A binder to this site on Protein yippee-like, from Mesangiospermae, faced a mixed chemical problem. Aromatic and aliphatic side chains from the target's strands and loops lay close to charged and hydrogen-bonding groups, so the greasy surface had to be covered without leaving its polar neighbours buried and unpaired.

Target sequence: MGRIFVVELEGRSYRCRFCKTHLALVSDVFSKAFHSRRGKAYLFNKAVNVNVGTLEERMMLSGLHTVGDLYCCCCGQIVGWKYEVAHEKSQQYKEGKCVLERVCIVDEPDFCSEFYIDTCPTVTVSDSEDA

Starting design, a helical minibinder of 94 residues: ESLEELLRRFRERFYRFESAEEYAEFFDRAIERFGGELRRFARGVREFMEELLEERRGESREERLEALRIFLDFQFDFYGLDREELRLFLELLQ

Co-folded model of the target and the binder:
């Protein structure tokens, strides 16, 4: 189902920098302490309004994982990635956690509230998806 | 030597440290030894280690070490060391 019906979050949230769609609650931050090669990365217990792209296996220092890029469901921009499967039992606590790149999100207070609604419906999302 | 073999060797040596102090000393040596982006990474890790351990100063030594290892697991997943960087870290672990 390719419907664009966004989940609204109750509480302070991080939003897509491009279309301002809700992505994750501030309260769902697991940690903001991480560095990726593209800058800071925030780890969340869960995210909403995202589609998981093609899954790939990745050999990490901690073991083999299956991951997928996360795309904002409204605008189609890549905003991070997700731990889908951890193949080592000791690493299974990571499953379902979502990484959002700081450069792809905005904190709600940094965001002009007047811009909040009705900005999402028809942006050129389809062109950025793998067709 | 393949990336998988380098990762295995790093894993076998790195996670053998038995204290937060040993991890701190390792990253202090990395900061002194490495340059450029890799030094910035090592410094960032070292700084967050201090914050993590301070936030957990009321916990047991073992609880703090476990929290530190969980942080390090995620941190290396996010950064993604390449083969040359893994070799540099392995030299430091000798």
């Amino acid at each position: 189902m390719g419907r664009i019906f966004v989940v609204e979050l109750e509480g302070r949230s991080y939003r897509c920098r491009f279309c301002k769609t809700h992505l994750a609650l501030v309260s769902d931050v697991f940690s903001k302490a991480f560095h990726s090669r593209r800058g800071k990365a925030y780890l969340f217990n869960k995210a909403v309004n995202v589609n998981v792209g093609t899954l790939e296996e990745r050999m990490m220092l901690s073991g083999l994982h299956t991951v997928g890029d996360l795309y904002c469901c409204c605008c189609g921009q890549i905003v991070g990635w997700k731990y889908e499967v951890a193949h080592e039992k000791s690493q299974q606590y990571k499953e379902g956690k979502c990484v959002l790149e700081r450069v792809c999100i905005v904190d709600e207070p940094d965001f002009c509230s007047e811009f909040y609604i009705d900005t999402c419906p028809t942006v050129t999302v389809s062109d950025s998806e793998d067709a | 030597e393949s990336l998988e073999e380098l990762l295995r060797r790093f894993r076998e040596r790195f996670y053998r440290f038995e204290s937060a102090e040993e991890y701190a000393e390792f990253f202090d040596r990395a900061i002194e030894r490495f340059g450029g982006e890799l030094r910035r990474f090592a410094r960032g890790v070292r700084e967050f280690m201090e914050e993590l351990l301070e936030e957990r100063r009321g916990e047991s030594r073992e609880e703090r070490l476990e929290a530190l290892r969980i942080f390090l697991d995620f941190q290396f997943d996010f950064y993604g060391l390449d083969r040359e960087e893994l070799r540099l870290f392995l030299e430091l672990l000798q």

All structures were computed, and the effect of each replacement was judged from the predicted interface rather than measured. Each step was made on the best design so far, called the incumbent.

The first step was F78Q, in the binder's fourth helix. F78 had rested in a hydrophobic patch formed by target F34, A41, L43, W81, Y83 and V99. Predicted affinity was lower, and the starting design stayed. The glutamine only grazed target S36, A41 and L43, probably because a polar amide was a poor partner for that surface.

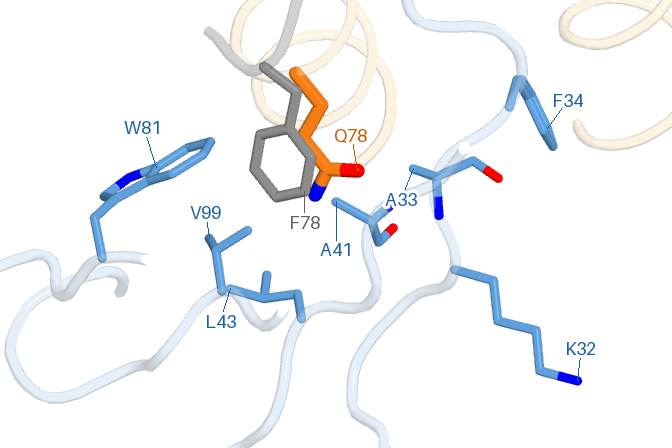
F78Q near target F34, A41, L43, W81 and V99, with the old side chain in gray, the new one in orange and target residues in blue. These views use one predicted model apiece and draw its polar contacts as dashes; the discussion ignores those that don't recur across predictions.

The next step paired R11F with D77K. R11, in the first helix, had leaned on target L61 and hydrogen-bonded to its backbone. D77, in the fourth, had touched target M60 and Y83, hydrogen-bonded to S62 and Y83, and formed a salt bridge with K94. The model found the variant far less likely to bind and could not place it reliably. A positive charge beside target K94 was a plausible cause, though the two replacements were not separated.

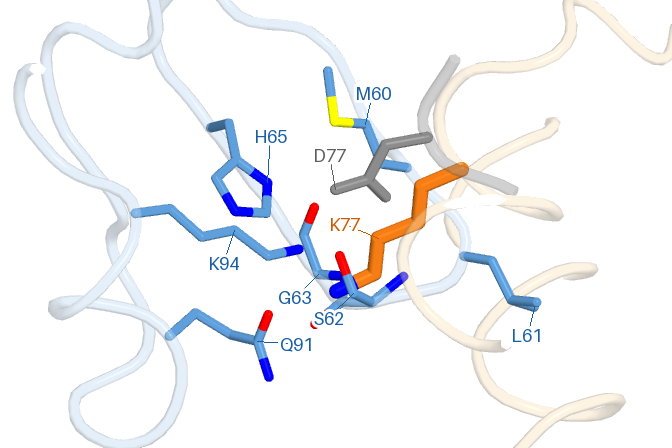
D77K, with the variant laid onto the earlier design's pose, near target M60, S62 and K94.

D77Y changed only the aspartate that had linked target S62, Y83 and K94. Predicted affinity fell sharply, and no dependable pose emerged. Tyrosine could still hydrogen-bond, but it lacked the charge and was probably too bulky to reproduce the carboxylate's geometry.

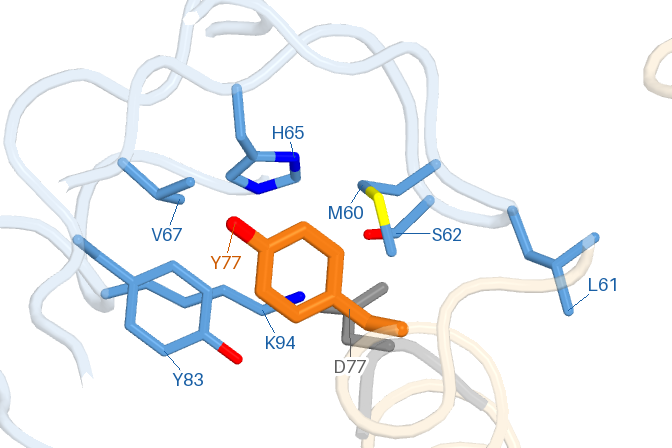
D77Y among target M60, S62, H65, Y83 and K94.

One helical turn away, D73S replaced an aspartate that had lain against target S62. This design was more likely to bind, by the model, and became the incumbent. S73 hydrogen-bonded to target Q91 and K94, while binder D77 gained a bond to the backbone of target S62. The small hydroxyl may have fitted this polar edge better than a second carboxylate close to D77.

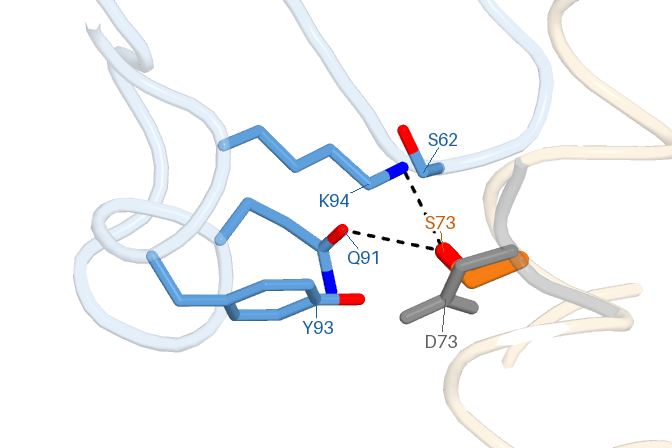
D73S, with the old binder laid onto the new pose, near target S62, Q91, Y93 and K94.

R57G and F78G came together. R57 sat in a binder loop with no lasting target contact, whereas F78 covered the patch around target F34 and V99. The pair gave much lower predicted affinity. G57 stayed clear of the target, and G78 merely brushed its loop from F34 to R37. Binder F71 and Q75 lost their packing against target F34, although Q75 gained a bond to the backbone of target A33. Emptying the patch seemed the likeliest cause, and glycine may also have loosened the helix.

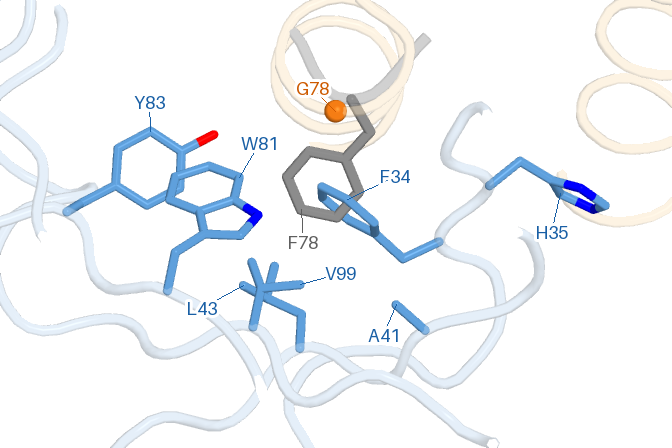
F78G beside target F34, A41, L43, W81, Y83 and V99.

F74H and F76L both altered the fourth helix. F74 had nestled among target F30, F34, L43, Y83, Y93, K94 and K97, and F76 had met target L61. Binding became far less likely in the model, which left the pose uncertain. A polar imidazole probably suited the largely hydrophobic surroundings of position 74 poorly, but F76L could have contributed.

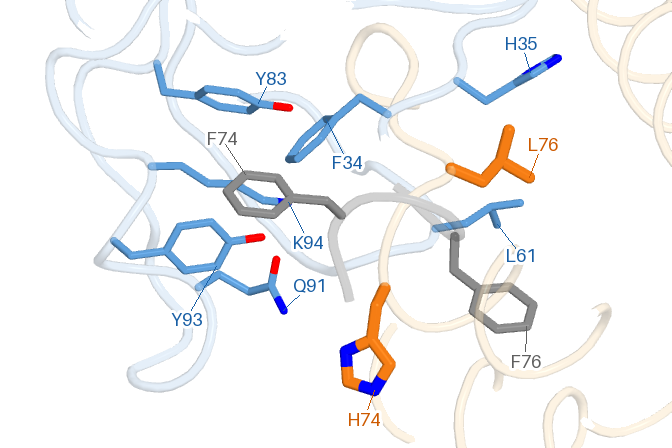
F74H and F76L with target F34, L61, Y83, Y93 and K94.

Another step combined F10L with Y79D. F10 had touched target L61, while Y79 had lain along target R37 and bonded to it through the binder backbone. Predicted affinity was far lower, with no trustworthy structure to inspect. Any attraction between the new aspartate and target R37 apparently failed to offset the loss of aromatic packing at one or both positions.

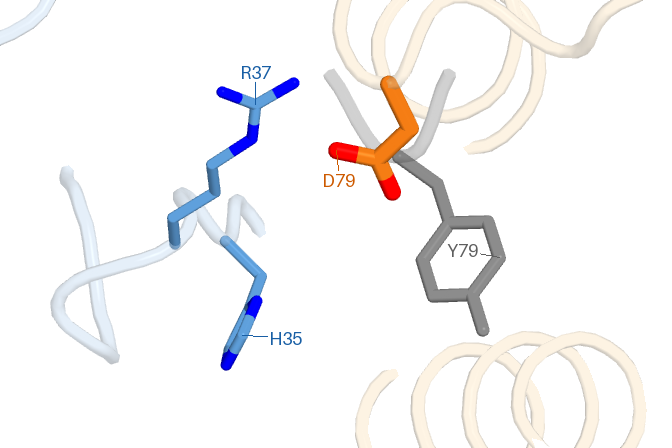
Y79D next to target H35 and R37.

D77S shortened the aspartate that held target Y83, K94 and both the side chain and backbone of S62. By the model, this variant was much less likely to bind, and its placement was unresolved. Since a small polar residue fared badly too, bulk alone could not explain the results here, and the carboxylate itself appeared to matter.

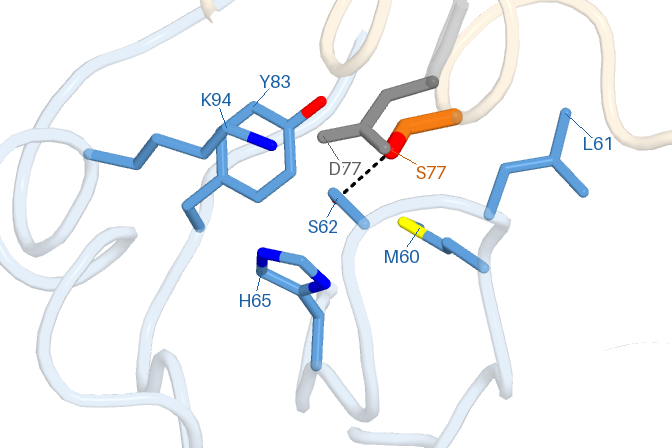
D77S near target M60, S62, Y83 and K94.

F78I put a branched aliphatic residue where the ring had met target F34, A41, L43, W81, Y83 and V99. Predicted affinity rose, and I78 joined S73 in the incumbent. The isoleucine touched only target F34, S36 and V99, but binder F41 and Q75 now packed against target H35, and binder R11 bonded to the backbone of target M60. Unlike glutamine or glycine, isoleucine kept a hydrophobic side chain here, and its shorter reach may have let neighbouring residues settle closer.

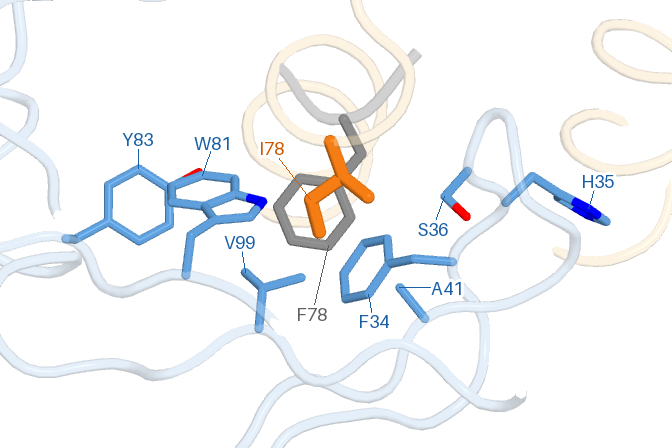
F78I among target F34, H35, S36, W81 and V99.

In the third helix, G44R replaced a glycine that had scarcely reached target H35. Predicted affinity was essentially unchanged, so the incumbent stood. The arginine packed against H35, but binder F41 and Q75 lost their packing there, and binder Y79 lost a hydrogen bond to target R37. The gain and losses may have cancelled.

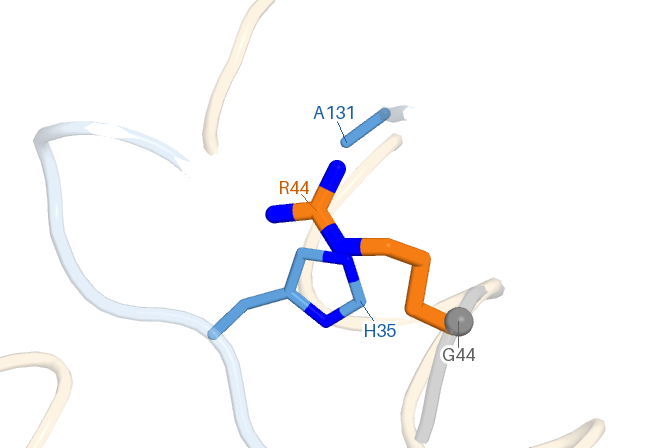
G44R with target H35 and A131.

R11Y was then tried with D77L. R11 had touched target L61 and S62 and bonded to the backbone of M60 and L61, and D77 still bridged target S62, Y83 and K94. A steep drop in predicted affinity followed, and the model settled on no reliable complex. Leucine resembled aspartate in shape but offered none of its polar bonds, which fitted the other results at position 77. The share due to R11Y was unknown.

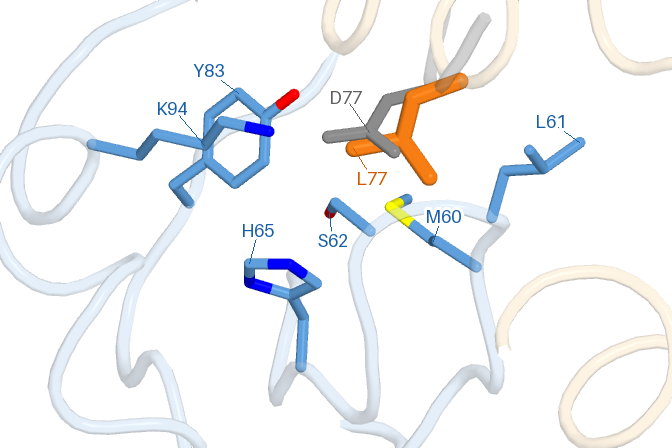
D77L, with the variant laid onto the earlier design's pose, near target S62, Y83 and K94.

R61P changed a binder arginine early in the fourth helix that had no persistent target contact. The model rated binding about as likely as before, and the replacement was not kept. The proline also stayed off the target, though binder F41 lost contact with target H35. Proline is often tolerated near the start of a helix, which may have applied here.

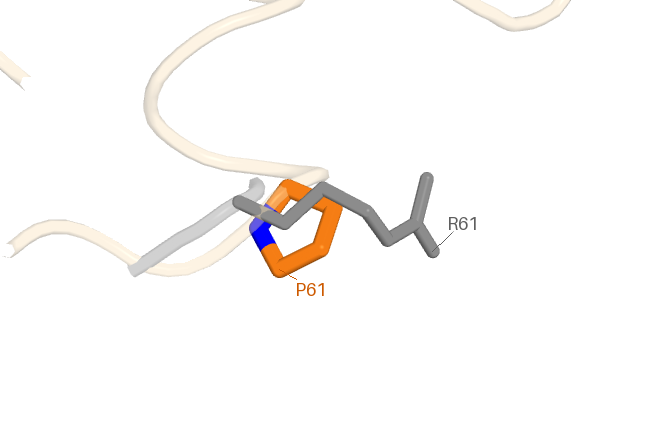
R61P in the binder, with no target residue close enough to be drawn.

L6K and L7I fell in the first helix, where L6 had made no regular contact and L7 had rested on target M59, M60 and L61. Predicted affinity held level, and the incumbent remained. K6 stayed free of the target, and I7 kept the same partners, as seemed reasonable for a conservative replacement. Binder R11 traded its bonds to the target backbone for a salt bridge with E88, binder F89 reached target L61, and binder F41 left target H35.

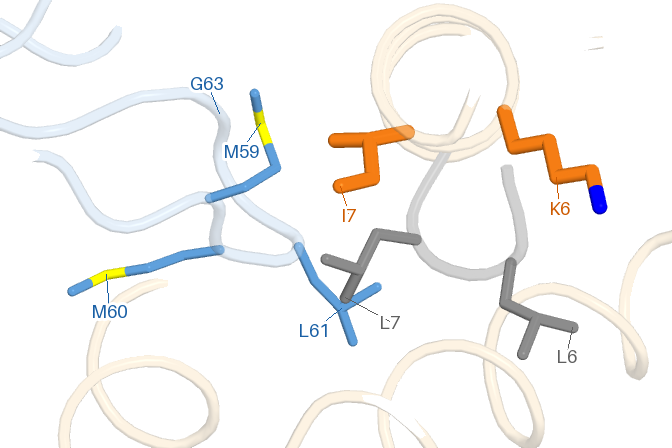
L7I and L6K with target M59, M60, L61 and G63.

I70K introduced a charge where the fourth helix had packed against target Y93. The variant was far less likely to bind, by the model. The lysine found no steady partner, binder R11 lost contacts with target M60 and S62, and binder F41 lost target H35. Hydrophobic cover for Y93 probably mattered more than so modest a contact suggested.

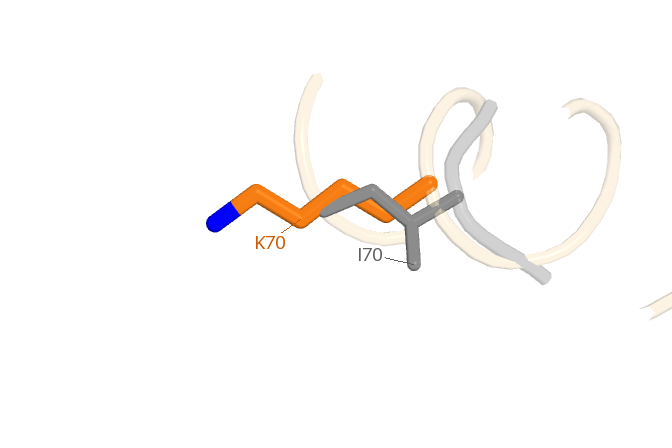
I70K, with the old binder laid onto the new pose and no target residue close enough to be drawn.

Q75T and F76I altered adjacent residues. Q75 had touched target F34 and H35 and bonded to the H35 backbone, and F76 had lain on target L61. Predicted affinity went down. T75 kept only F34, while I76 still met L61. Binder F71 gained target A33 and binder F41 lost target H35, while binder Y79 exchanged a bond to target R37 for a backbone bond to H35. Threonine was probably too short to make glutamine's hydrogen bond, although neither replacement was tested alone.

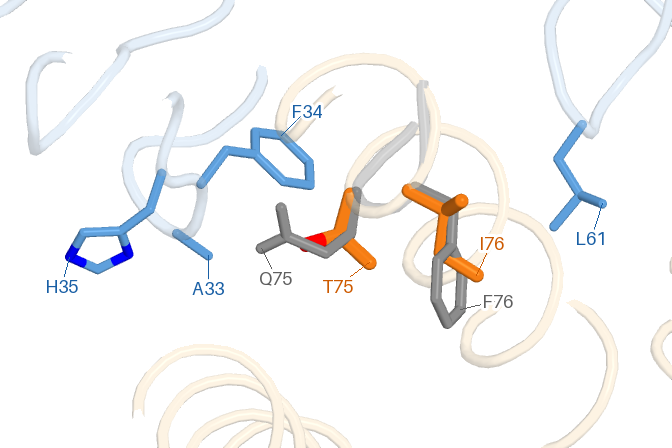
Q75T and F76I near target A33, F34, H35 and L61.

L3Y and L7V changed the first helix, where L3 had lacked a stable contact and L7 had covered target M59, M60 and L61. Predicted affinity was higher, and both were carried forward. Y3 reached target M59, while V7 retained M59 and L61. Binder R11 moved its hydrogen bonding from the backbone of target M60 and L61 to that of S62, and also touched G63 and E88. A larger residue one turn from a smaller one may have fitted better around M59, but neither could be credited alone.

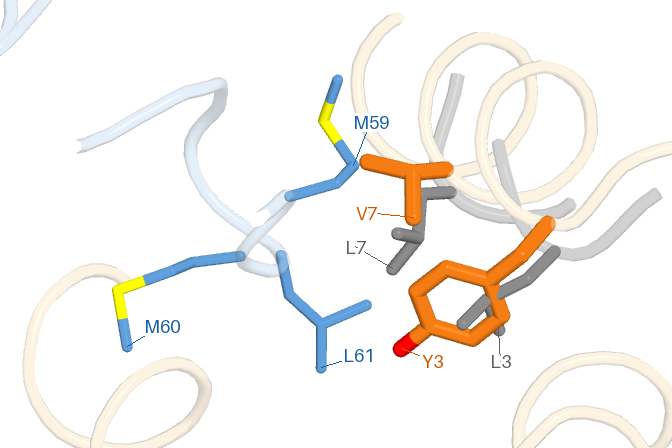
L7V and L3Y beside target M59, M60 and L61.

That variant was the best overall. It carried L3Y, L7V, D73S and F78I, had a confidently modelled interface, and was predicted to be far more likely to bind than the start.

Final design: ESYEELVRRFRERFYRFESAEEYAEFFDRAIERFGGELRRFARGVREFMEELLEERRGESREERLEALRIFLSFQFDIYGLDREELRLFLELLQ

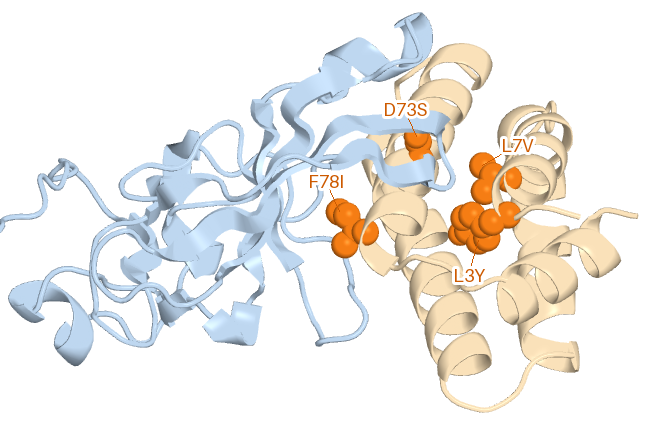
The whole final complex, with the target in pale blue, the binder in pale orange and the side chains that differ from the start as orange spheres.

The predictions favored an interface carried by the binder's fourth helix. Its polar centre was an aspartate at 77, facing target S62, Y83 and K94, supported by a small hydrogen-bonding residue at 73. Around these, the model preferred hydrophobic side chains: isoleucine at 70 against target Y93, and isoleucine over phenylalanine at 78 against target F34 and V99. Paired replacements gave less direct support for keeping binder F74, Q75 and Y79. Target M59 and L61 were best covered by aromatic and aliphatic residues at binder positions 3, 7, 10 and 76, with R11 alongside. Binder E37 and E85 formed salt bridges with target R37 but were never varied. The predictions argued most clearly against giving up the carboxylate at 77, putting lysine at 70, or leaving 78 polar or without a side chain.